Designing a nanobody against a cytidyltransferase-like protein

The target is a cytidyltransferase-like domain-containing protein from a marine sediment metagenome, possibly a single domain of it.

Target sequence: MKTVMISGYFDPFHYAHLEYIKKASKLGDNLVCVVSDDKQARMKKGKANEPADKRAEIIDLILMGLGVQHTVYVNTIDETTYVAKVLRQIFPDIFCRGSDKAIEDMPPDEREACEELDIEIVHLDGVQAHGSDFV

Starting nanobody, numbered sequentially along its chain: QVQLQESGGGLVQPGGSLRLSCAASGLTYKIYAFSWYRQAPGKERELVATTQSGGIFTQYADSVKGRFTISRDNAKNTVSLQMNSLKPEDTAVYYCNLLVRPRGEYEDYWGQGTQVTVSS

Predicted structure:
């Protein structure tokens, strides 16, 4: 079963997030949606607009409505704003990143995880909206 | 060399319970997935349960949902199958399967199997 991992704050959730999720879900059989916890949101953005458990509930209901086989995971194990520890724990086949991010800007520990575990990195193209809302 | 040691099979009456265990040793690569398969006499081997993504994902055959629970102990490289409310149709040889993904290509390893017999 091919597992695709995405990550993000989803705070608040908006339509560009939905398009990203739909594209990622087509790359495999199973989607893991990693939601940054409130501590990570405060470190990155200065605040969390909604609690992580509420953000995760919204995403879970959307994925159920889309008929996507999935798990929504709130990241409580990474102490930075990155996802290297959860990436290693999930061990996906594909890790998706937004098309606005260069591979050279990938945090070293995330790149190392993908290289060591041979995780394919896919940048999702075709998002027509500008923005850095994706992780 | 990778070795899988299964245990916990046996004879049990309908409605009874058994717990299967499988320990992996000799690993060179991180475990991608653990699975339990079964093969009844005259039938093809079928997937019973699988666990992957460090235990985050589990899947079950429809025939065992709500009765069987797969779990793994990542520290001991062990997978277990708790089988409750056993039925005669659960009678089979149960196989542990281990999947690794060296260099993006899947390799699997099989245990020797343990017999489960559900009979009055």
């Amino acid at each position: 079963m091919k597992t695709v991992m995405i990550s993000g704050y989803f705070d608040p959730f908006h339509y560009a997030h939905l398009e990203y999720i739909k594209k990622a879900s087509k790359l495999g059989d199973n989607l893991v949606c990693v939601v940054s916890d409130d501590k990570q949101a405060r470190m990155k953005k200065g605040k969390a607009n909604e609690p992580a458990d509420k953000r995760a509930e919204i995403i879970d209901l959307i994925l159920m409505g889309l008929g996507v086989q999935h798990t929504v995971y709130v990241n409580t194990i990474d102490e930075t704003t990155y996802v290297a520890k959860v990436l290693r724990q999930i061990f996906p086949d594909i890790f998706c990143r937004g098309s606005d991010k260069a591979i050279e800007d990938m945090p070293p520990d995330e790149r190392e995880a993908c290289e060591e575990l041979d995780i394919e990195i896919v940048h999702l193209d075709g998002v027509q909206a500008h923005g850095s809302d994706f992780v | 060399q990778v070795q899988l040691q299964e245990s916990g099979g046996g004879l049990v009456q309908p409605g009874g319970s058994l717990r299967l265990s499988c320990a992996a040793s000799g690993l060179t690569y991180k475990i991608y997935a653990f699975s339990w398969y079964r093969q009844a006499p005259g039938k093809e081997r079928e997937l019973v349960a699988t666990t992957q993504s460090g235990g985050i994902f589990t899947q079950y055959a429809d025939s065992v949902k709500g009765r069987f629970t797969i779990s793994r102990d990542n520290a001991k490289n062990t997978v277990s199958l708790q089988m409750n409310s056993l039925k005669p149709e659960d009678t089979a040889v149960y196989y542990c399967n281990l999947l690794v993904r060296p260099r993006g290509e899947y390799e699997d390893y099989w245990g020797q199997g343990t017999q489960v017999t559900v009979s009055s």

All structures and binding effects described here were predicted by computation, and none was measured.

Trial 1. Nanobody Gln52 was changed to Arg, Arg101 to Tyr, Gly104 to Leu and Tyr106 to Arg. Predicted binding was weaker, and the starting design was kept. Gln52, in CDR2, had hydrogen-bonded to target Met1 and Thr3. In CDR3, Arg101 had formed a salt bridge with target Asp93, Tyr106 a hydrogen bond to the same residue, and Gly104 a backbone hydrogen bond to target Asp118. Uncharged tyrosine cannot replace a salt bridge, but the variant had no reliable pose, and no single mutation could be blamed.

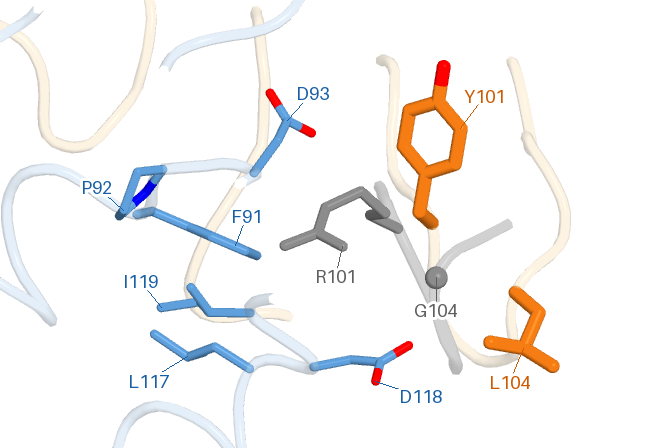
Arg101 to Tyr and Gly104 to Leu, overlaid on the earlier pose near target Asp93 and Asp118, with old side chains gray, new ones orange and target residues blue. Here and below, any dashes link polar atoms that lie close in one sampled model; the text counts only contacts that most of the models share.

Trial 2. Three nanobody mutations were combined: Lys30 to Arg and Tyr32 to Lys in CDR1, and Ser53 to Gly in CDR2. The variant came out ahead in the prediction and became the best design so far. Tyr32 had hydrogen-bonded to target Asp93 and the Met1 backbone; Lys32 instead made a salt bridge with Asp93 and a hydrogen bond to the Phe91 backbone. Arg30, like the lysine before it, lay against target Phe91, but exchanged contact with Leu117 for a hydrogen bond to the Arg88 backbone. Gly53 gave up serine's hydrogen bond to target Ile90, and nanobody Gln52 lost its hydrogen bonds too. The new charge pair plausibly outweighed these losses, although it was not tested separately.

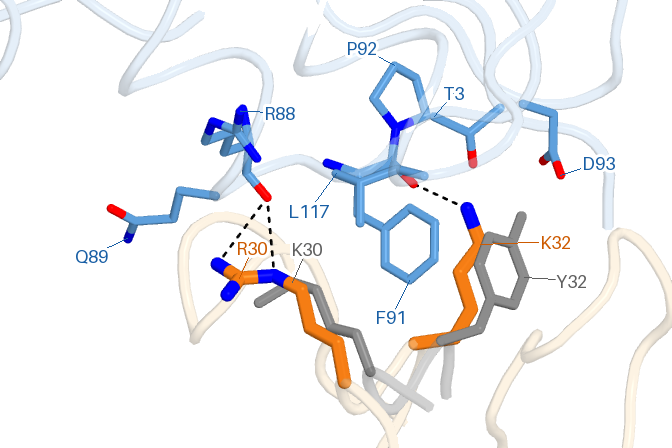
Tyr32 to Lys and Lys30 to Arg beside target Arg88, Phe91, Asp93 and Leu117.

Trial 3. Nanobody Gln52 to Leu was tried alone. It was inferior by the score to the best design so far and was dropped. Gln52 now only grazed target Thr3, and the leucine variant could not be placed with confidence. So faint a contact did not explain the loss.

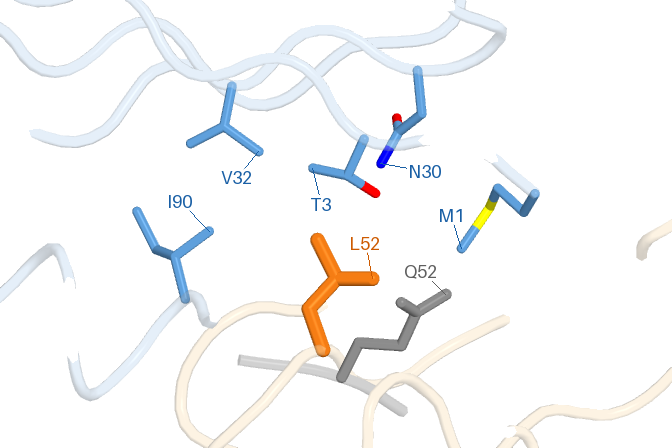
Gln52 to Leu near target Met1, Thr3 and Val32.

Trial 4. With nanobody Gly54 changed to Lys, predicted binding was much weaker, and the mutation was set aside. This CDR2 glycine had made only marginal contact with Gln89, in a target helix. Lysine adds length and charge and restricts the backbone, but without a dependable pose the cause remained unknown.

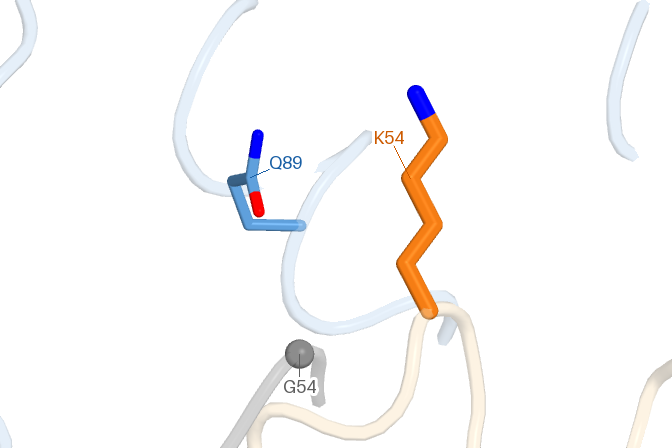
Gly54 to Lys beside target Gln89.

Trial 5. Nanobody Gly54 to Lys was combined with Phe34 to Met and Tyr106 to Thr. This variant fell far behind in the prediction and was discarded. Phe34, in CDR1, had no consistent target contact, whereas Tyr106 had hydrogen-bonded to target Asp93. No convincing complex emerged. Because Lys54 alone had also done very poorly, the result said little about the other two mutations.

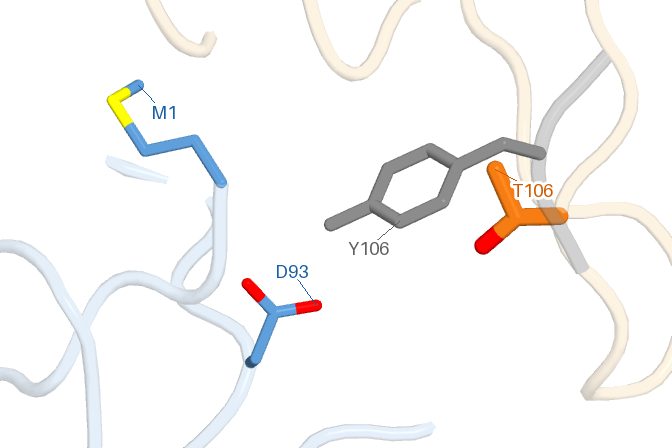
Tyr106 to Thr near target Met1 and Asp93.

Trial 6. Nanobody Arg30 went to Trp, Gly54 to His and Tyr106 to Asn. The combination was greatly inferior by the score and was not kept. Arg30 had lain against target Phe91 while bonding to the Arg88 backbone, a reach that rigid tryptophan might not match. The other mutations added a ring near target Gln89 and removed the tyrosine bonded to Asp93. The pose was too uncertain to say which mattered.

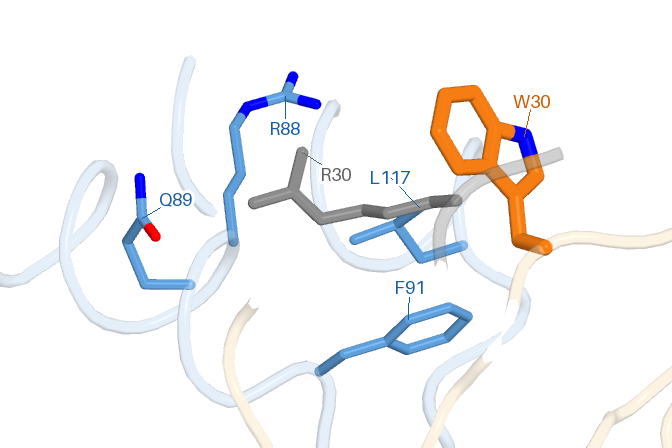
Arg30 to Trp near target Arg88, Phe91 and Leu117.

Trial 7. The nanobody mutations were Gly54 to His, Ile56 to Phe, Phe57 to Gln and Arg103 to Asn. Predicted binding became much weaker, so the best design so far stood. In CDR2, Ile56 had rested against target Tyr73, Gln89 and Ile90, and Phe57 against Val32 and Thr71 on the target's strands. A larger residue at 56 and a polar one at 57 may have suited this largely nonpolar patch poorly, though no trustworthy pose showed it. Arg103, in CDR3, had only brushed target Asp118.

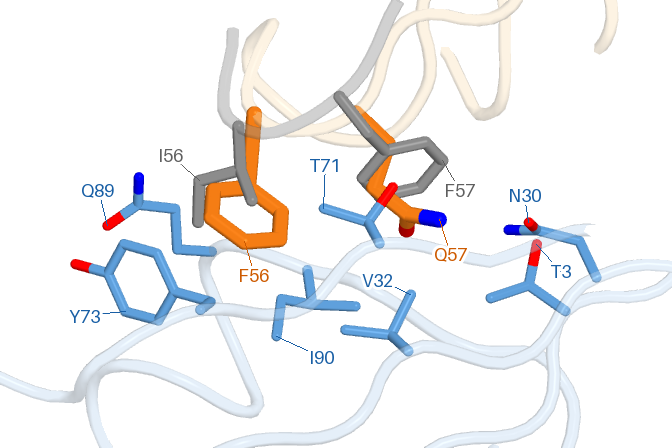
Ile56 to Phe and Phe57 to Gln over target Val32, Thr71, Tyr73 and Ile90.

Trial 8. Changing only nanobody Gly53 to Lys put the variant far behind in the prediction, and glycine was retained. Gly53 had lightly touched target Gln89 and Ile90, and the lysine variant found no well-defined position on the target. Since both serine and glycine had been accommodated here, the likely inference was that a long side chain lacked room.

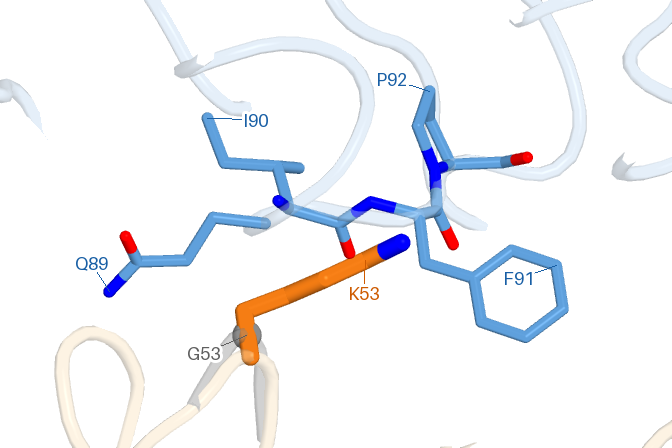
Gly53 to Lys, overlaid on the earlier pose beside target Gln89, Ile90 and Phe91.

Trial 9. Nanobody Arg30 was changed to Asp, Gly54 to Met, Ile56 to Phe and Phe57 to Arg. Predicted binding was far weaker, and none was adopted. Aspartate shortened the side chain that had lain along target Phe91 and reversed its charge. Arginine placed a charge where Phe57 had met target Val32, while the residues facing target Gln89 grew larger. Any of these could have hurt, and the modelled complex was too unreliable to distinguish them.

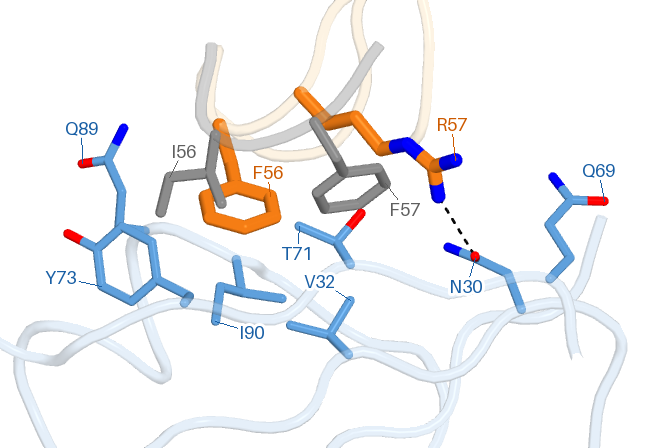
Ile56 to Phe and Phe57 to Arg near target Val32, Thr71, Tyr73 and Ile90.

Trial 10. Nanobody Arg30 to Lys accompanied Phe57 to Tyr, Arg103 to Tyr and Tyr106 to Leu. By the score, the variant was far inferior, and it was abandoned. Leucine could not continue Tyr106's hydrogen bond to target Asp93, and Tyr57 added a hydroxyl to the ring that had met target Val32 and Thr71. Yet Lys30 had been tolerated in the starting design, and Arg103 had scarcely met the target. With no credible pose, the size of the loss went unexplained.

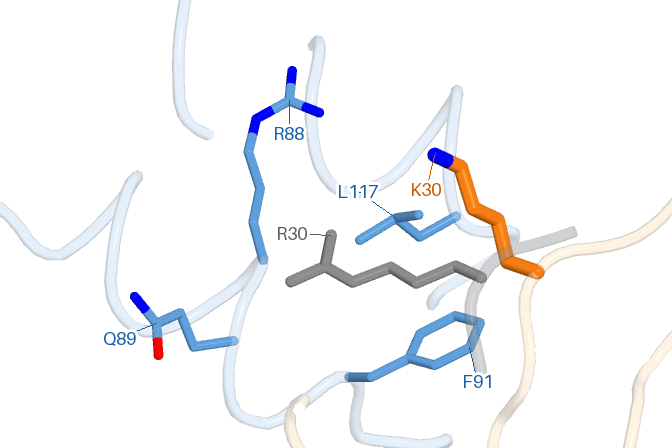
Arg30 to Lys near target Arg88, Phe91 and Leu117.

Trial 11. The single nanobody mutation was Arg30 to Asn. Predicted binding was weaker, and arginine stayed. Both arginine and lysine at this position had rested against target Phe91. Asparagine is shorter and uncharged, so it may have been unable to cover that ring, although its own contacts could not be established.

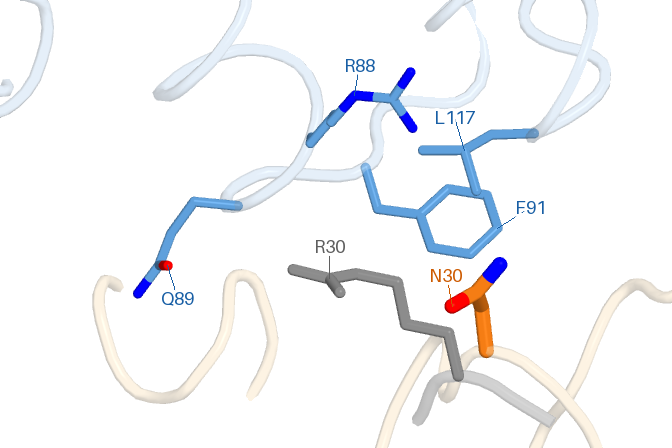
Arg30 to Asn near target Arg88 and Phe91.

Trial 12. Nanobody Gly54 to Leu, made alone, came out far behind in the prediction and was dropped. Glycine's slight contact with target Gln89 offered no explanation, and the variant's placement was uncertain. Neither a charged nor a nonpolar side chain had helped at 54 when its neighbours were left unchanged.

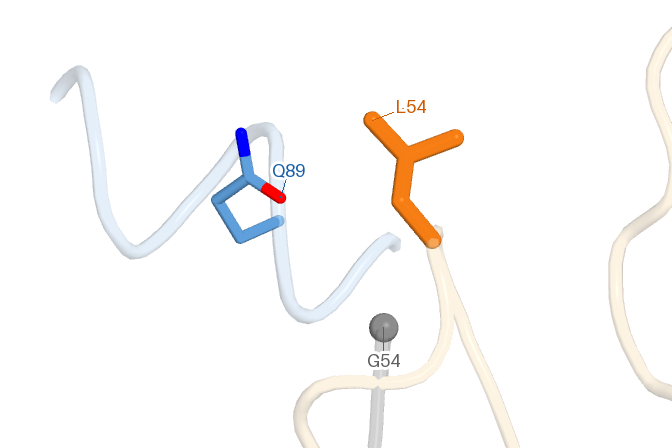
Gly54 to Leu beside target Gln89.

Trial 13. Nanobody Arg30 became Trp, Ile56 became Gln, Arg101 became Glu and Gly104 became His. Predicted binding was much weaker, and the design was not carried forward. Besides pairing with target Asp93, Arg101 had hydrogen-bonded to the backbones of target Pro92, Leu117 and Asp118. Glutamate would repel Asp93 and cannot donate such bonds, making it a plausible cause. However, the other mutations also altered residues that had met target Phe91, Ile90 and Asp118, and no clear pose was obtained.

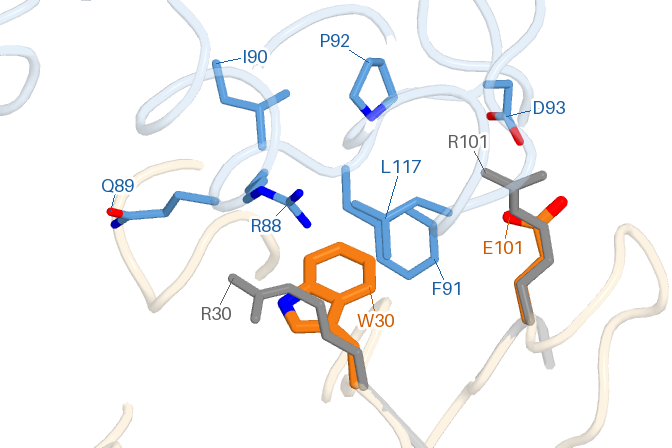
Arg101 to Glu and Arg30 to Trp, overlaid on the earlier pose near target Phe91, Pro92, Asp93 and Leu117.

Trial 14. Nanobody Gln52 to Leu and Gly54 to Lys were joined by Phe57 to Val and, in CDR3, Leu99 to Glu. The variant came out far ahead in the prediction and became the best design so far. Val57 kept phenylalanine's contacts with target Val32 and Thr71 and also met Tyr73 and Ile90. Lys54 lay against target Gln89 and formed a backbone-to-backbone hydrogen bond with it, as nanobody Gly53 now did with target Ile90. Leu52 made only light contacts, and Glu99 grazed target Met1, where leucine had made no steady contact.

Elsewhere, nanobody Lys32 moved its backbone partner from target Phe91 to Met1, and nanobody Gln59 bonded to target Asn30. Nanobody Arg30 and Arg101 lost their bonds to the target backbone at Arg88 and Asp118, respectively. Leu52 and Lys54 had each been unfavorable alone, so their effects evidently depended on context. Perhaps the smaller valine let CDR2 settle differently, but no variant isolated its contribution.

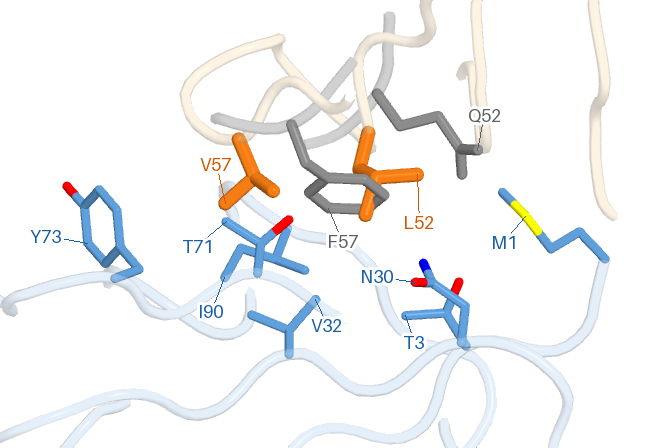
Phe57 to Val and Gln52 to Leu near target Thr3, Val32, Thr71, Tyr73 and Ile90.

Trial 15. Nanobody Arg101 alone was changed to Asn. The result was inferior by the score, and arginine was kept. Arg101 had lain against target Phe91, formed a salt bridge with Asp93 and bonded to the backbones of Pro92 and Leu117. Asn101 managed only a faint contact with Asp93, and a new contact between nanobody Gln59 and target Thr71 did not compensate. The site appeared to reward arginine's length, charge and hydrogen-bond donors.

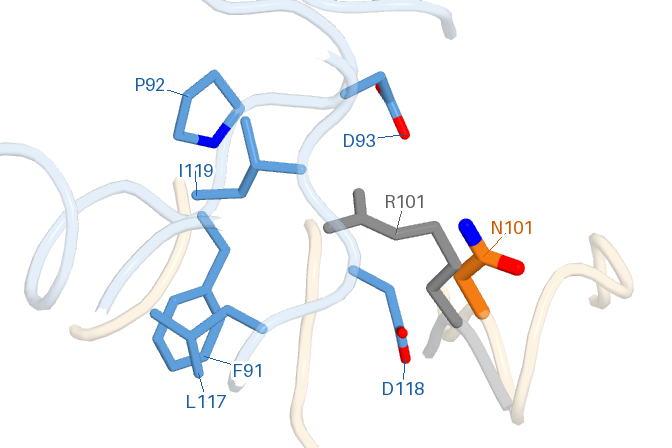
Arg101 to Asn near target Phe91, Pro92, Asp93 and Leu117.

Trial 16. Nanobody Tyr106 was changed to Thr. Predicted binding was stronger, and the mutation was carried forward. By now Tyr106 had lost its bond to target Asp93 and merely brushed Met1, while Thr106 only grazed Asp93. These contacts did not account for the gain, though removing a bulky, little-used ring may have helped nearby residues settle. The same mutation had been part of the much poorer variant in trial 5, which shows how a combination can conceal the value of one member.

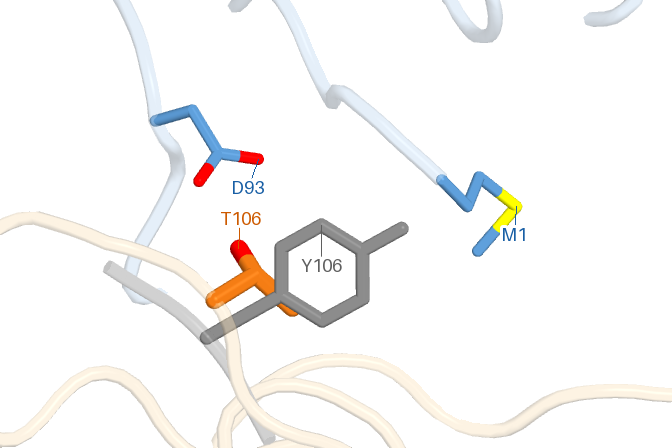
Tyr106 to Thr near target Met1 and Asp93.

The design from trial 16 was the best overall, far ahead of the start in the prediction and with a confidently modelled interface. It carried Lys30 to Arg, Tyr32 to Lys, Gln52 to Leu, Ser53 to Gly, Gly54 to Lys, Phe57 to Val, Leu99 to Glu and Tyr106 to Thr.

Final nanobody sequence: QVQLQESGGGLVQPGGSLRLSCAASGLTYRIKAFSWYRQAPGKERELVATTLGKGIVTQYADSVKGRFTISRDNAKNTVSLQMNSLKPEDTAVYYCNLEVRPRGETEDYWGQGTQVTVSS

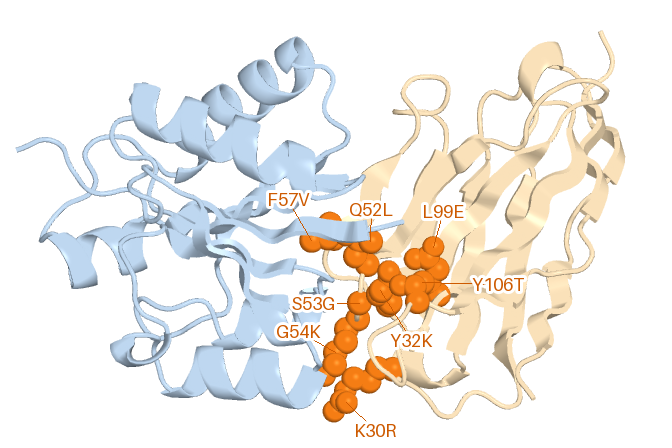
The final complex, with the target pale blue, the nanobody pale orange and side chains that differ from the start as orange spheres.

Against this target, the predictions favored long, positively charged side chains around the Phe91 to Asp93 loop. Nanobody Lys32 and Arg101 both paired with target Asp93, Arg101 also bonded to the surrounding backbone, and both joined nanobody Arg30 against target Phe91. Along the target helix, the favored CDR2 made backbone hydrogen bonds to Gln89 and Ile90, with a small residue at 53. Its branched, nonpolar Ile56 and Val57 covered target Val32, Thr71, Tyr73 and Ile90. Polar contacts completed the interface: nanobody Thr58 and Gln59 with target Thr71, Gln59 also with target Asn30 and Gln69, Lys32 and Glu99 with the target Met1 backbone, and Gly104 with target Asp118.

The predictions argued against shortening nanobody Arg30 or Arg101 and against a long side chain at 53. Acidic residues at 30 or 101, and polar ones at 56 or 57, appeared only in poorly scoring combinations, so the case against them was less direct. Threonine was preferred to tyrosine at 106 in the final setting, while Leu52 and Lys54 were favored only together with Val57 and Glu99.